# Side-chain swaps in a minibinder against a bacterial DUF2520 domain-containing protein

The target was a bacterial DUF2520 domain-containing protein.

Target sequence: MRTGPLHIAIVGKGNLGTHLFNGLLDAHAPYFIGRDLQLHSPTDVVLVCVPDDQTASVCQSLPQDALVAHTAGALPLQNDARRGVFYPLYSFTKEASLNWGEVPILLEARTKEDETLLREIALCLTKNVFHVPYEKREKLHAAAVMVNNFTNHLYTLAYEHAAEHDLPVEILHAIMRQGPDKAIKLGPKKSQTGPAVRYDAPTLAKHLDSIKDPEVQQLYRLLSGSIQKHHPKDEL

Starting minibinder sequence: MTKKKIREVGDLVFADLKKRLPDKYDTLEQIQKEVYAILESLDENSESFYTDFLIDSATVFFEYGLPYQFLELYRALKAQ

The predicted pose of the binder on its target:
């Protein structure tokens, strides 16, 4: 049983730093420090929530014997003895309400003891706490690009296709909202529908004929083929 | 959350703290003055009003060596 709240210094009063302050108040004692980086005594952990291009220099300017974790997904574990990573995988806004329970927090530290401390902090915010060292964070980033960035680009292409054929894009909104929840609930492979998974060659041909842009047509073919590869006909 | 409600809760919390921690009475008087100065300086119509109050007030309590007493204020405000 802990004897009291952890004292958590936060550097950086941006969206993430502010959300961390608010989220940690129920269990711990968070506070902000200014540009002089002067820690109050006692301090158990420092969370560095500054822009990526300032993170290394801020971490280097903080004491070597203090546990200092940065929050930057793109940056490696810093080289000093008591350094860590406390990375919430989320896009933070100024919005006052945030469901921390949906936010995964990715941790790394130089020692098991220090990572355990970061984990205790993270667990007051969310159950979704993972050890993910830098090399794996890079691979996870590629998956996140597919989930978020490429999916959004497919929405753009779908909107352009609908507009090209004089269809209101609002017709697509319900399935845009439904798709991610279904994929999470059932798994994306089990929730896959459409003509590719059914091997419906006539429907695929009709769709390809309606696509004017050759690059979009090629994307349609590649995605349809990839779906079929992941759903071989002999397993139906 | 309004300035009026924060001051009402603060008056009760600081009175209770001073009663329970008589050796910290003068320190708590000074903290209360600084916390209420912060409150007066903020724009209660700002989207960040309550968060800014909490952040700046936490810093005051930490500077005077009473971080746990800030948490008592926070919990009392949250109960509203």
């Amino acid at each position: 049983m802990r004897t009291g709240p952890l004292h958590i210094a936060i550097v950086g009063k941006g969206n993430l730093g502010t959300h961390l302050f608010n989220g940690l108040l129920d269990a711990h004692a968070p506070y902000f420090i200014g540009r002089d980086l002067q820690l109050h005594s006692p301090t158990d952990v420092v969370l560095v929530c500054v822009p990526d291009d300032q993170t290394a220099s801020v971490c280097q300017s903080l004491p070597q014997d203090a546990l200092v974790a940065h929050t930057a997904g793109a940056l490696p574990l810093q080289n000093d003895a008591r350094r860590g990573v406390f990375y919430p995988l989320y896009s933070f806004t100024k919005e006052a309400s945030l469901n921390w329970g949906e936010v995964p927090i990715l941790l790394e530290a130089r020692t098991k003891e220090d990572e355990t401390l970061l984990r205790e902090i993270a667990l007051c915010l969310t159950k979704n706490v993972f050890h993910v060292p830098y090399e794996k964070r890079e691979k996870l980033h590629a998956a996140a690009v597919m989930v978020n960035n490429f999916t959004n680009h497919l929405y753009t292409l779908a909107y352009e296709h609908a507009a090209e054929h004089d269809l209101p894009v609002e017709i697509l909104h319900a399935i845009m909202r439904q798709g991610p929840d279904k994929a999470i609930k059932l798994g994306p492979k089990k929730s896959q529908t459409g003509p590719a998974v059914r091997y419906d060659a006539p429907t695929l041909a009709k769709h390809l004929d309606s696509i004017k842009d050759p690059e979009v047509q090629q994307l349609y073919r590649l995605l349809s083929g990839s779906i079929q590869k992941h759903h071989p006909k002999d397993e139906l | 959350m309004t300035k009026k409600k924060i001051r009402e809760v603060g008056d009760l919390v600081f009175a209770d703290l001073k009663k329970r921690l008589p050796d910290k009475y003068d320190t708590l008087e000074q903290i209360q003055k600084e916390v209420y100065a912060i409150l007066e300086s903020l724009d209660e119509n700002s989207e960040s009003f309550y968060t800014d109050f909490l952040i700046d007030s936490a810093t005051v309590f930490f500077e005077y060596g009473l971080p746990y007493q800030f948490l008592e204020l926070y919990r009392a405000l949250k109960a509203q």

All structures, and all effects of swaps on binding, were computed rather than measured.

1. A58W+R75N in the binder was expected to lower affinity for the target. In the starting design, the first parent, A58 on helix 3 lay against target F21, while R75 on helix 4 had no lasting contact. The variant could not be placed reliably, possibly because tryptophan was too large for the space beside F21.

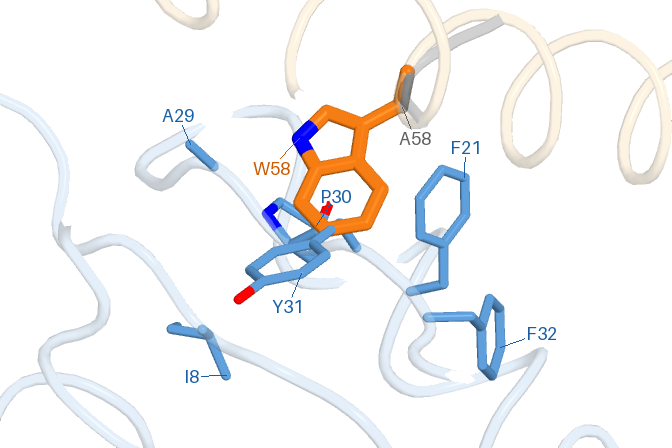
A58W overlaid on the parent's pose, with the old side chain gray, the new one orange and target residues, including F21, Y31 and F32, blue. The close-ups each come from a single predicted structure, whose polar contacts are dashed; the text follows the consensus of the predictions, so the two can differ.

2. Judged against the parent, the I55F+F70W variant's predicted hold on the target was looser. Binder I55 on helix 3 had rested on target F21 and F32, and binder F70 on helix 4 on target L25. No dependable binding mode emerged, suggesting that one or both larger side chains fitted these hydrophobic surfaces poorly.

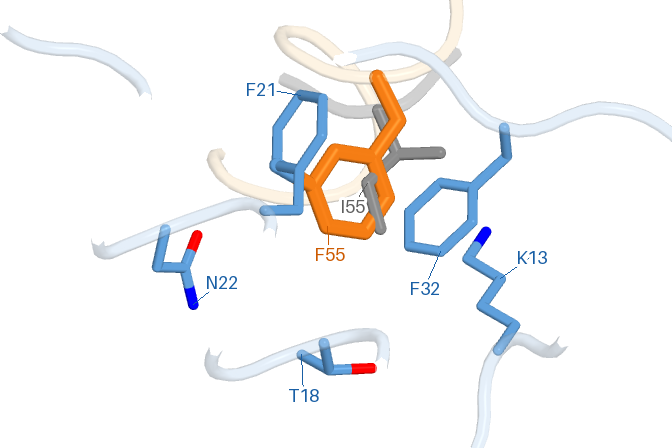
I55F beside target F21 and F32.

3. Predicted affinity following L71F, with the parent as reference, was roughly maintained. On helix 4, leucine had contacted target P5 and A29, whereas phenylalanine reached L25, A29 and P30. Binder F62 gained target H40, and binder Y68 lost target P5. These exchanges apparently balanced, and the swap was not kept.

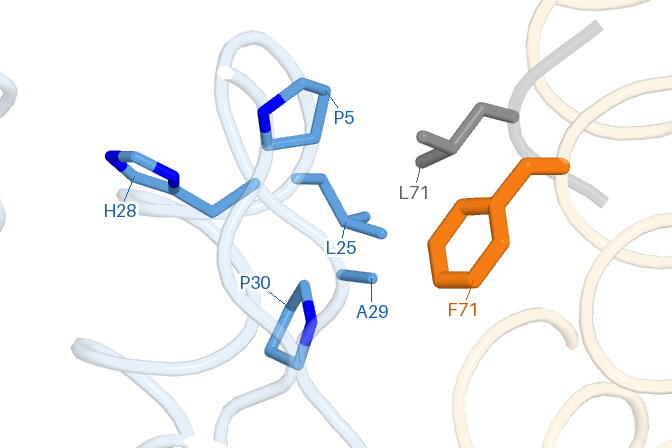
L71F among target P5, L25, A29 and P30.

4. The I55Q+F62Q binder was predicted to bind far more strongly than the parent, and replaced it. Both swaps lay on helix 3. Q55 retained the packing against target F21 and F32. Q62 kept target Y31, gave up H7 and A29, and hydrogen-bonded to the backbone of H40 and P42. Binder T59 gained a bond to the target F32 backbone and binder P67 reached target P42, while binder T51, F70 and L71 lost contacts. Glutamine can satisfy exposed backbone groups as phenylalanine cannot, which may explain the gain, although neither swap was tested alone.

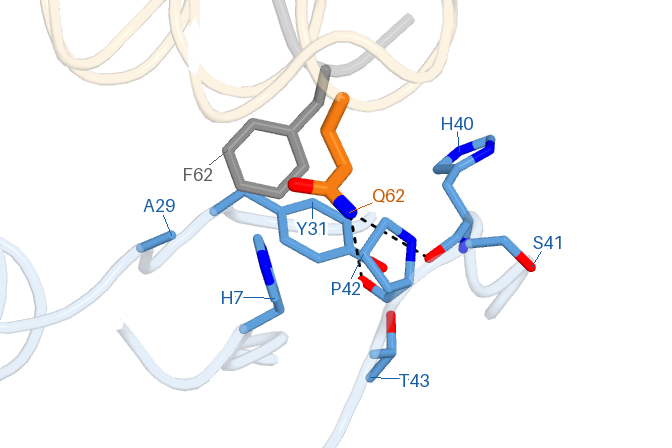
F62Q near target Y31, H40 and P42.

5. Once Q55I+E63T was introduced, the design became a much weaker binder in the model. I55 contacted target K13, F21 and F32, and T63 on helix 3 met target H40 as glutamate had. However, binder Q62 lost its bond to the H40 backbone, and binder P67 and Y68 lost packing on target P42 and a bond to target H7, respectively. Either swap might have shifted the binder's seating.

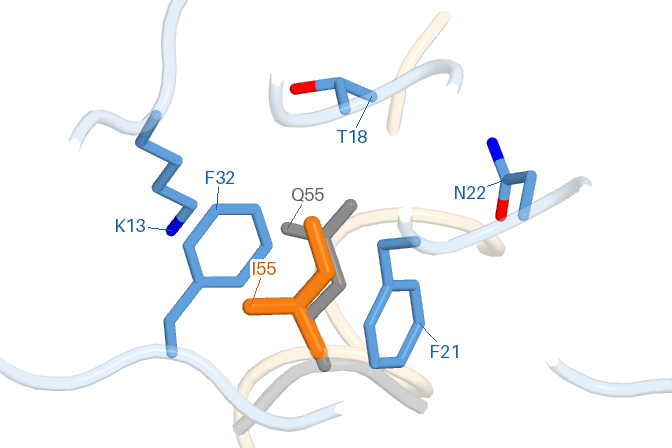
Q55I beside target K13, F21 and F32.

6. P67Y in the binder was expected to lower affinity sharply. The helix 4 proline had nestled against target H7 and P42, and the variant had no reliable placement. Losing the compact, rigid ring or accommodating a bulky one may have been costly in this parent.

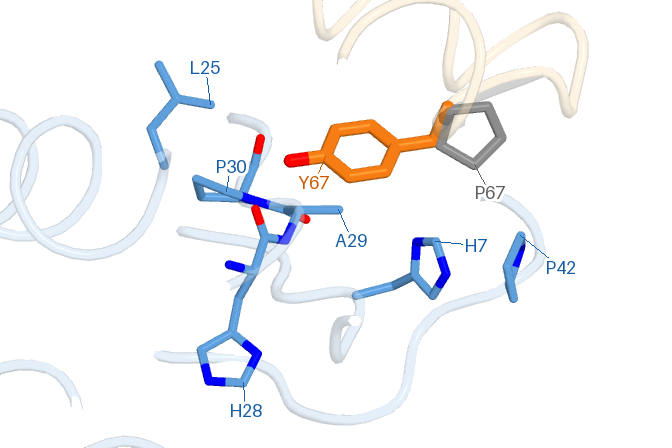
P67Y overlaid on the parent's pose near target H7, P30 and P42.

7. Relative to the parent, the E63R variant's modelled hold on the target was firmer, and the swap was carried forward. Arginine lay against target H40 just as glutamate had, so the contacts did not explain the gain. The charge reversal may have contributed.

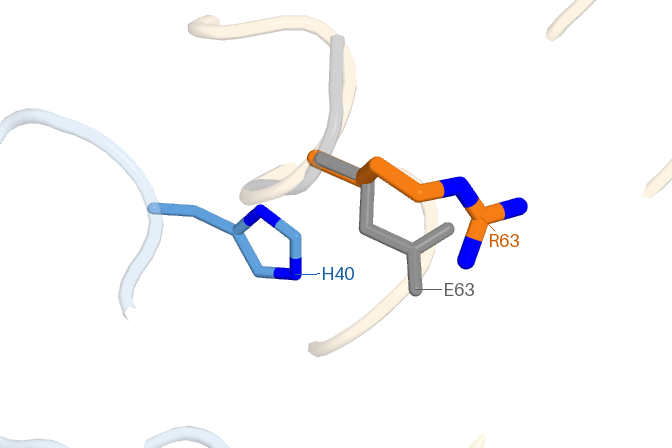
E63R next to target H40.

8. Computed affinity following P67E+Y68R decreased greatly from that of the parent. On helix 4, P67 had contacted target H7 and P42, and Y68 target P5 and H7. The variant's position on the target was uncertain, perhaps because flexible, charged side chains substituted poorly for ring-against-ring packing.

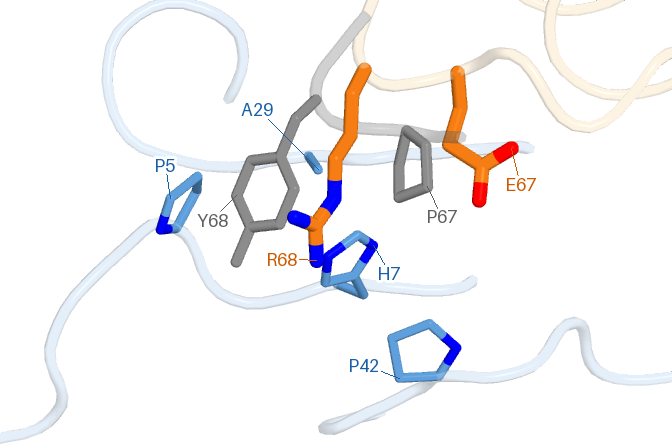
P67E+Y68R near target P5, H7 and P42.

9. The T51Y+K78I binder was predicted to bind far more weakly than the parent. T51 on helix 3 had only grazed target T18 and N22, whereas K78 on helix 4 had formed a salt bridge with target D26. No convincing complex was obtained. Isoleucine cannot pair with aspartate, but the added bulk at binder position 51 could also have been responsible.

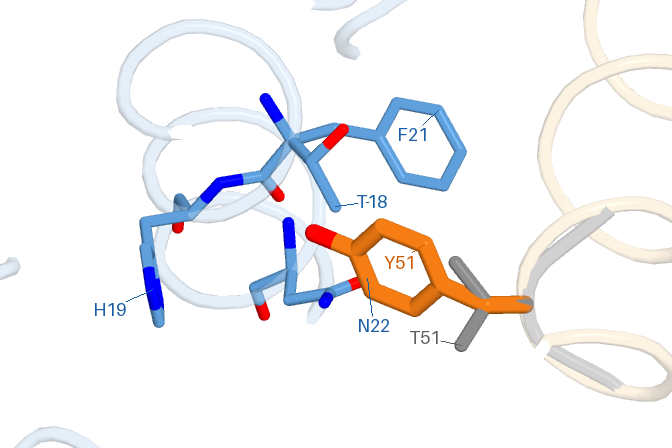
T51Y overlaid on the parent's pose near target T18 and N22.

10. With L54R+Y74V introduced, the design became a much weaker binder by prediction. L54 on helix 3 had leaned on target F21, and Y74 on helix 4 had covered target L25 while hydrogen-bonding to D26. The variant found no well-defined site. Arginine probably brought charge onto a hydrophobic patch, and valine lacks tyrosine's reach and hydroxyl.

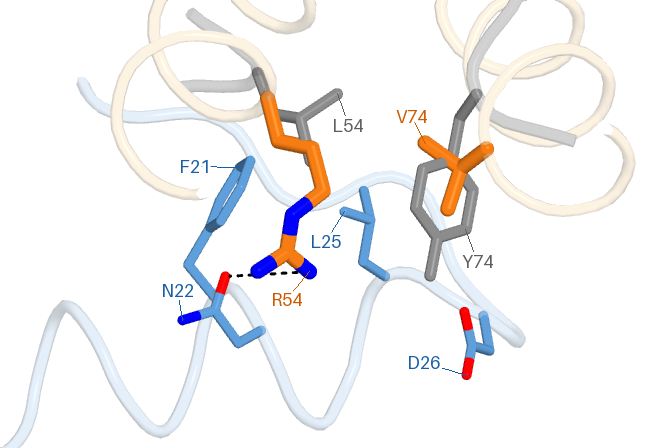
L54R+Y74V facing target F21, L25 and D26.

11. L54H in the binder was expected to lower affinity substantially. Leucine's contact with target F21 gave way to an uncertain binding mode. Consistent with trial 10, this single swap suggested that the position needed a nonpolar side chain.

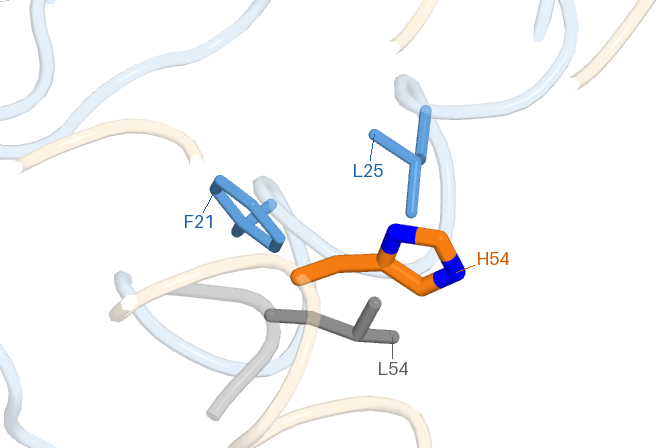
L54H beside target F21 and L25.

12. Judged against the parent, the P67Y+L71R variant's predicted hold was firmer, and it became the new parent. Y67 kept target H7, traded P42 for A29 and P30, and hydrogen-bonded to the P30 backbone. Where L71 had only brushed the target, R71 bonded to the backbone of target L25, D26 and H28, at a helix end where free carbonyls suit arginine. Binder Q62 gained a bond to target H7, which binder Y68 no longer contacted. Because P67Y alone had fared badly in trial 6, R71 may have anchored an arrangement that accommodated tyrosine, although the parent had also acquired R63 since then.

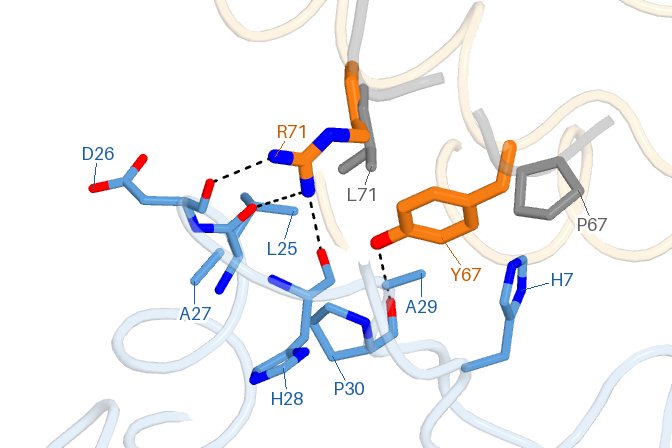
P67Y+L71R with target H7, L25, D26, H28 and P30.

13. Predicted affinity following Y67D+K78H fell far below that of the parent. The swaps removed the ring lying on target H7, A29 and P30 and the lysine paired with target D26, and no trustworthy placement remained. Aspartate offers little packing surface and histidine is mostly uncharged, so both may have contributed.

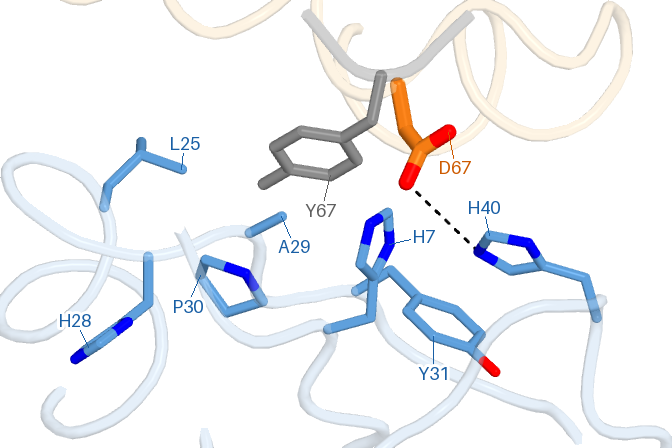
Y67D near target H7, A29 and P30.

14. The R75K+K78H binder was computed to bind more weakly than the parent. R75 had only skimmed target D26, while K78 had formed the salt bridge with it. Neither replacement made a persistent contact, making the lost bridge the likelier cause, though it was not isolated.

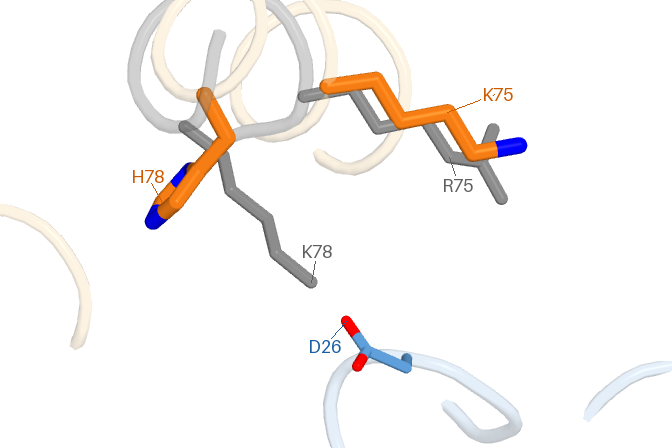
R75K+K78H near target D26.

15. Once T51N was introduced, the modelled binder was neither appreciably tighter nor weaker, and the parent was retained. Threonine had lightly touched target T18 and N22, and asparagine just reached N22. This peripheral site appeared to accept either small polar residue.

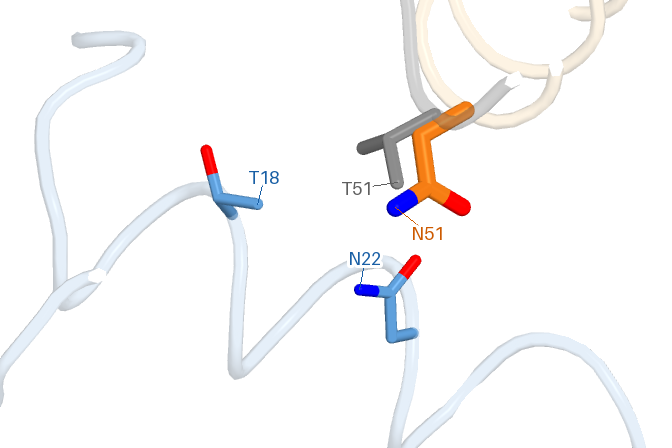
T51N beside target T18 and N22.

16. D56N+R63P in the binder was expected to lower affinity greatly. On helix 3, the D56 salt bridge with target K13 became a hydrogen bond from neutral N56. P63 still contacted target H40, but proline lacks the backbone hydrogen used in helical bonding. Lost charge pairing, helix distortion or both could have been responsible.

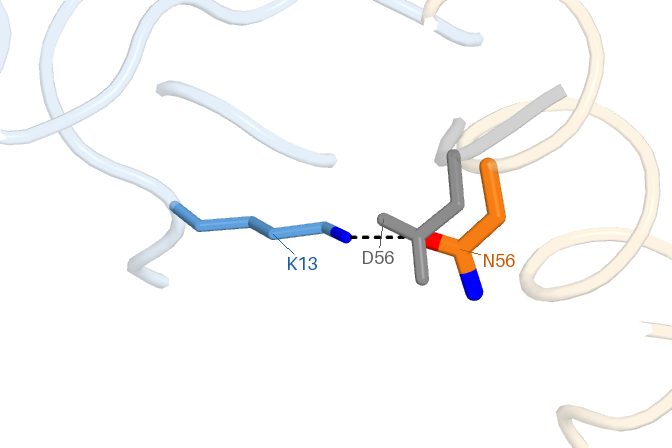
D56N next to target K13.

The best design came from trial 12 and carried I55Q+F62Q+E63R+P67Y+L71R. It was predicted to bind far more strongly than the starting design, with a confidently modelled interface.

Final sequence: MTKKKIREVGDLVFADLKKRLPDKYDTLEQIQKEVYAILESLDENSESFYTDFLQDSATVFQRYGLYYQFRELYRALKAQ

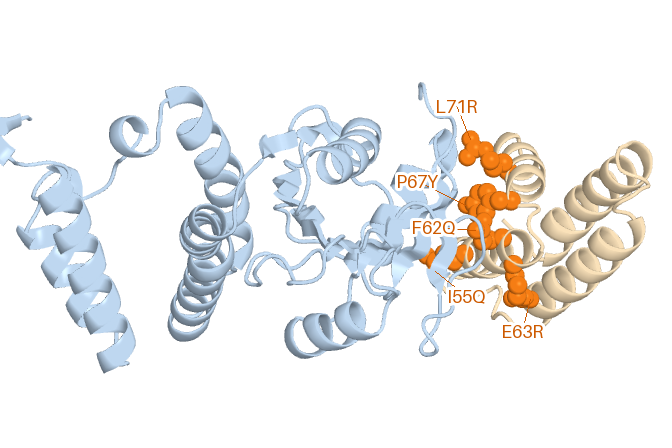
The final complex, with the target pale blue, the binder pale orange and side chains differing from the start as orange spheres.

Overall, the predictions favored a binder that combined packing with hydrogen bonds to the target's exposed backbone. On binder helix 3, this meant Q55 and a small A58 against target F21, T59 bonded to the target F32 backbone, Q62 to that of target H40 and P42, and arginine in preference to glutamate at 63. On helix 4, it meant Y67 at target P30 together with R71 at the target's helix end, supported by Y68 on target P5 and Y74 on target L25 and D26. Two salt bridges completed the interface, from binder D56 to target K13 and from binder K78 to target D26. The predictions disfavored a polar residue at binder position 54 and, in the one parent tested, Y67 without R71. On the evidence of paired swaps only, they also disfavored large aromatics at 51, 55 or 58, an acid at 67, proline at 63 and removal of either salt bridge.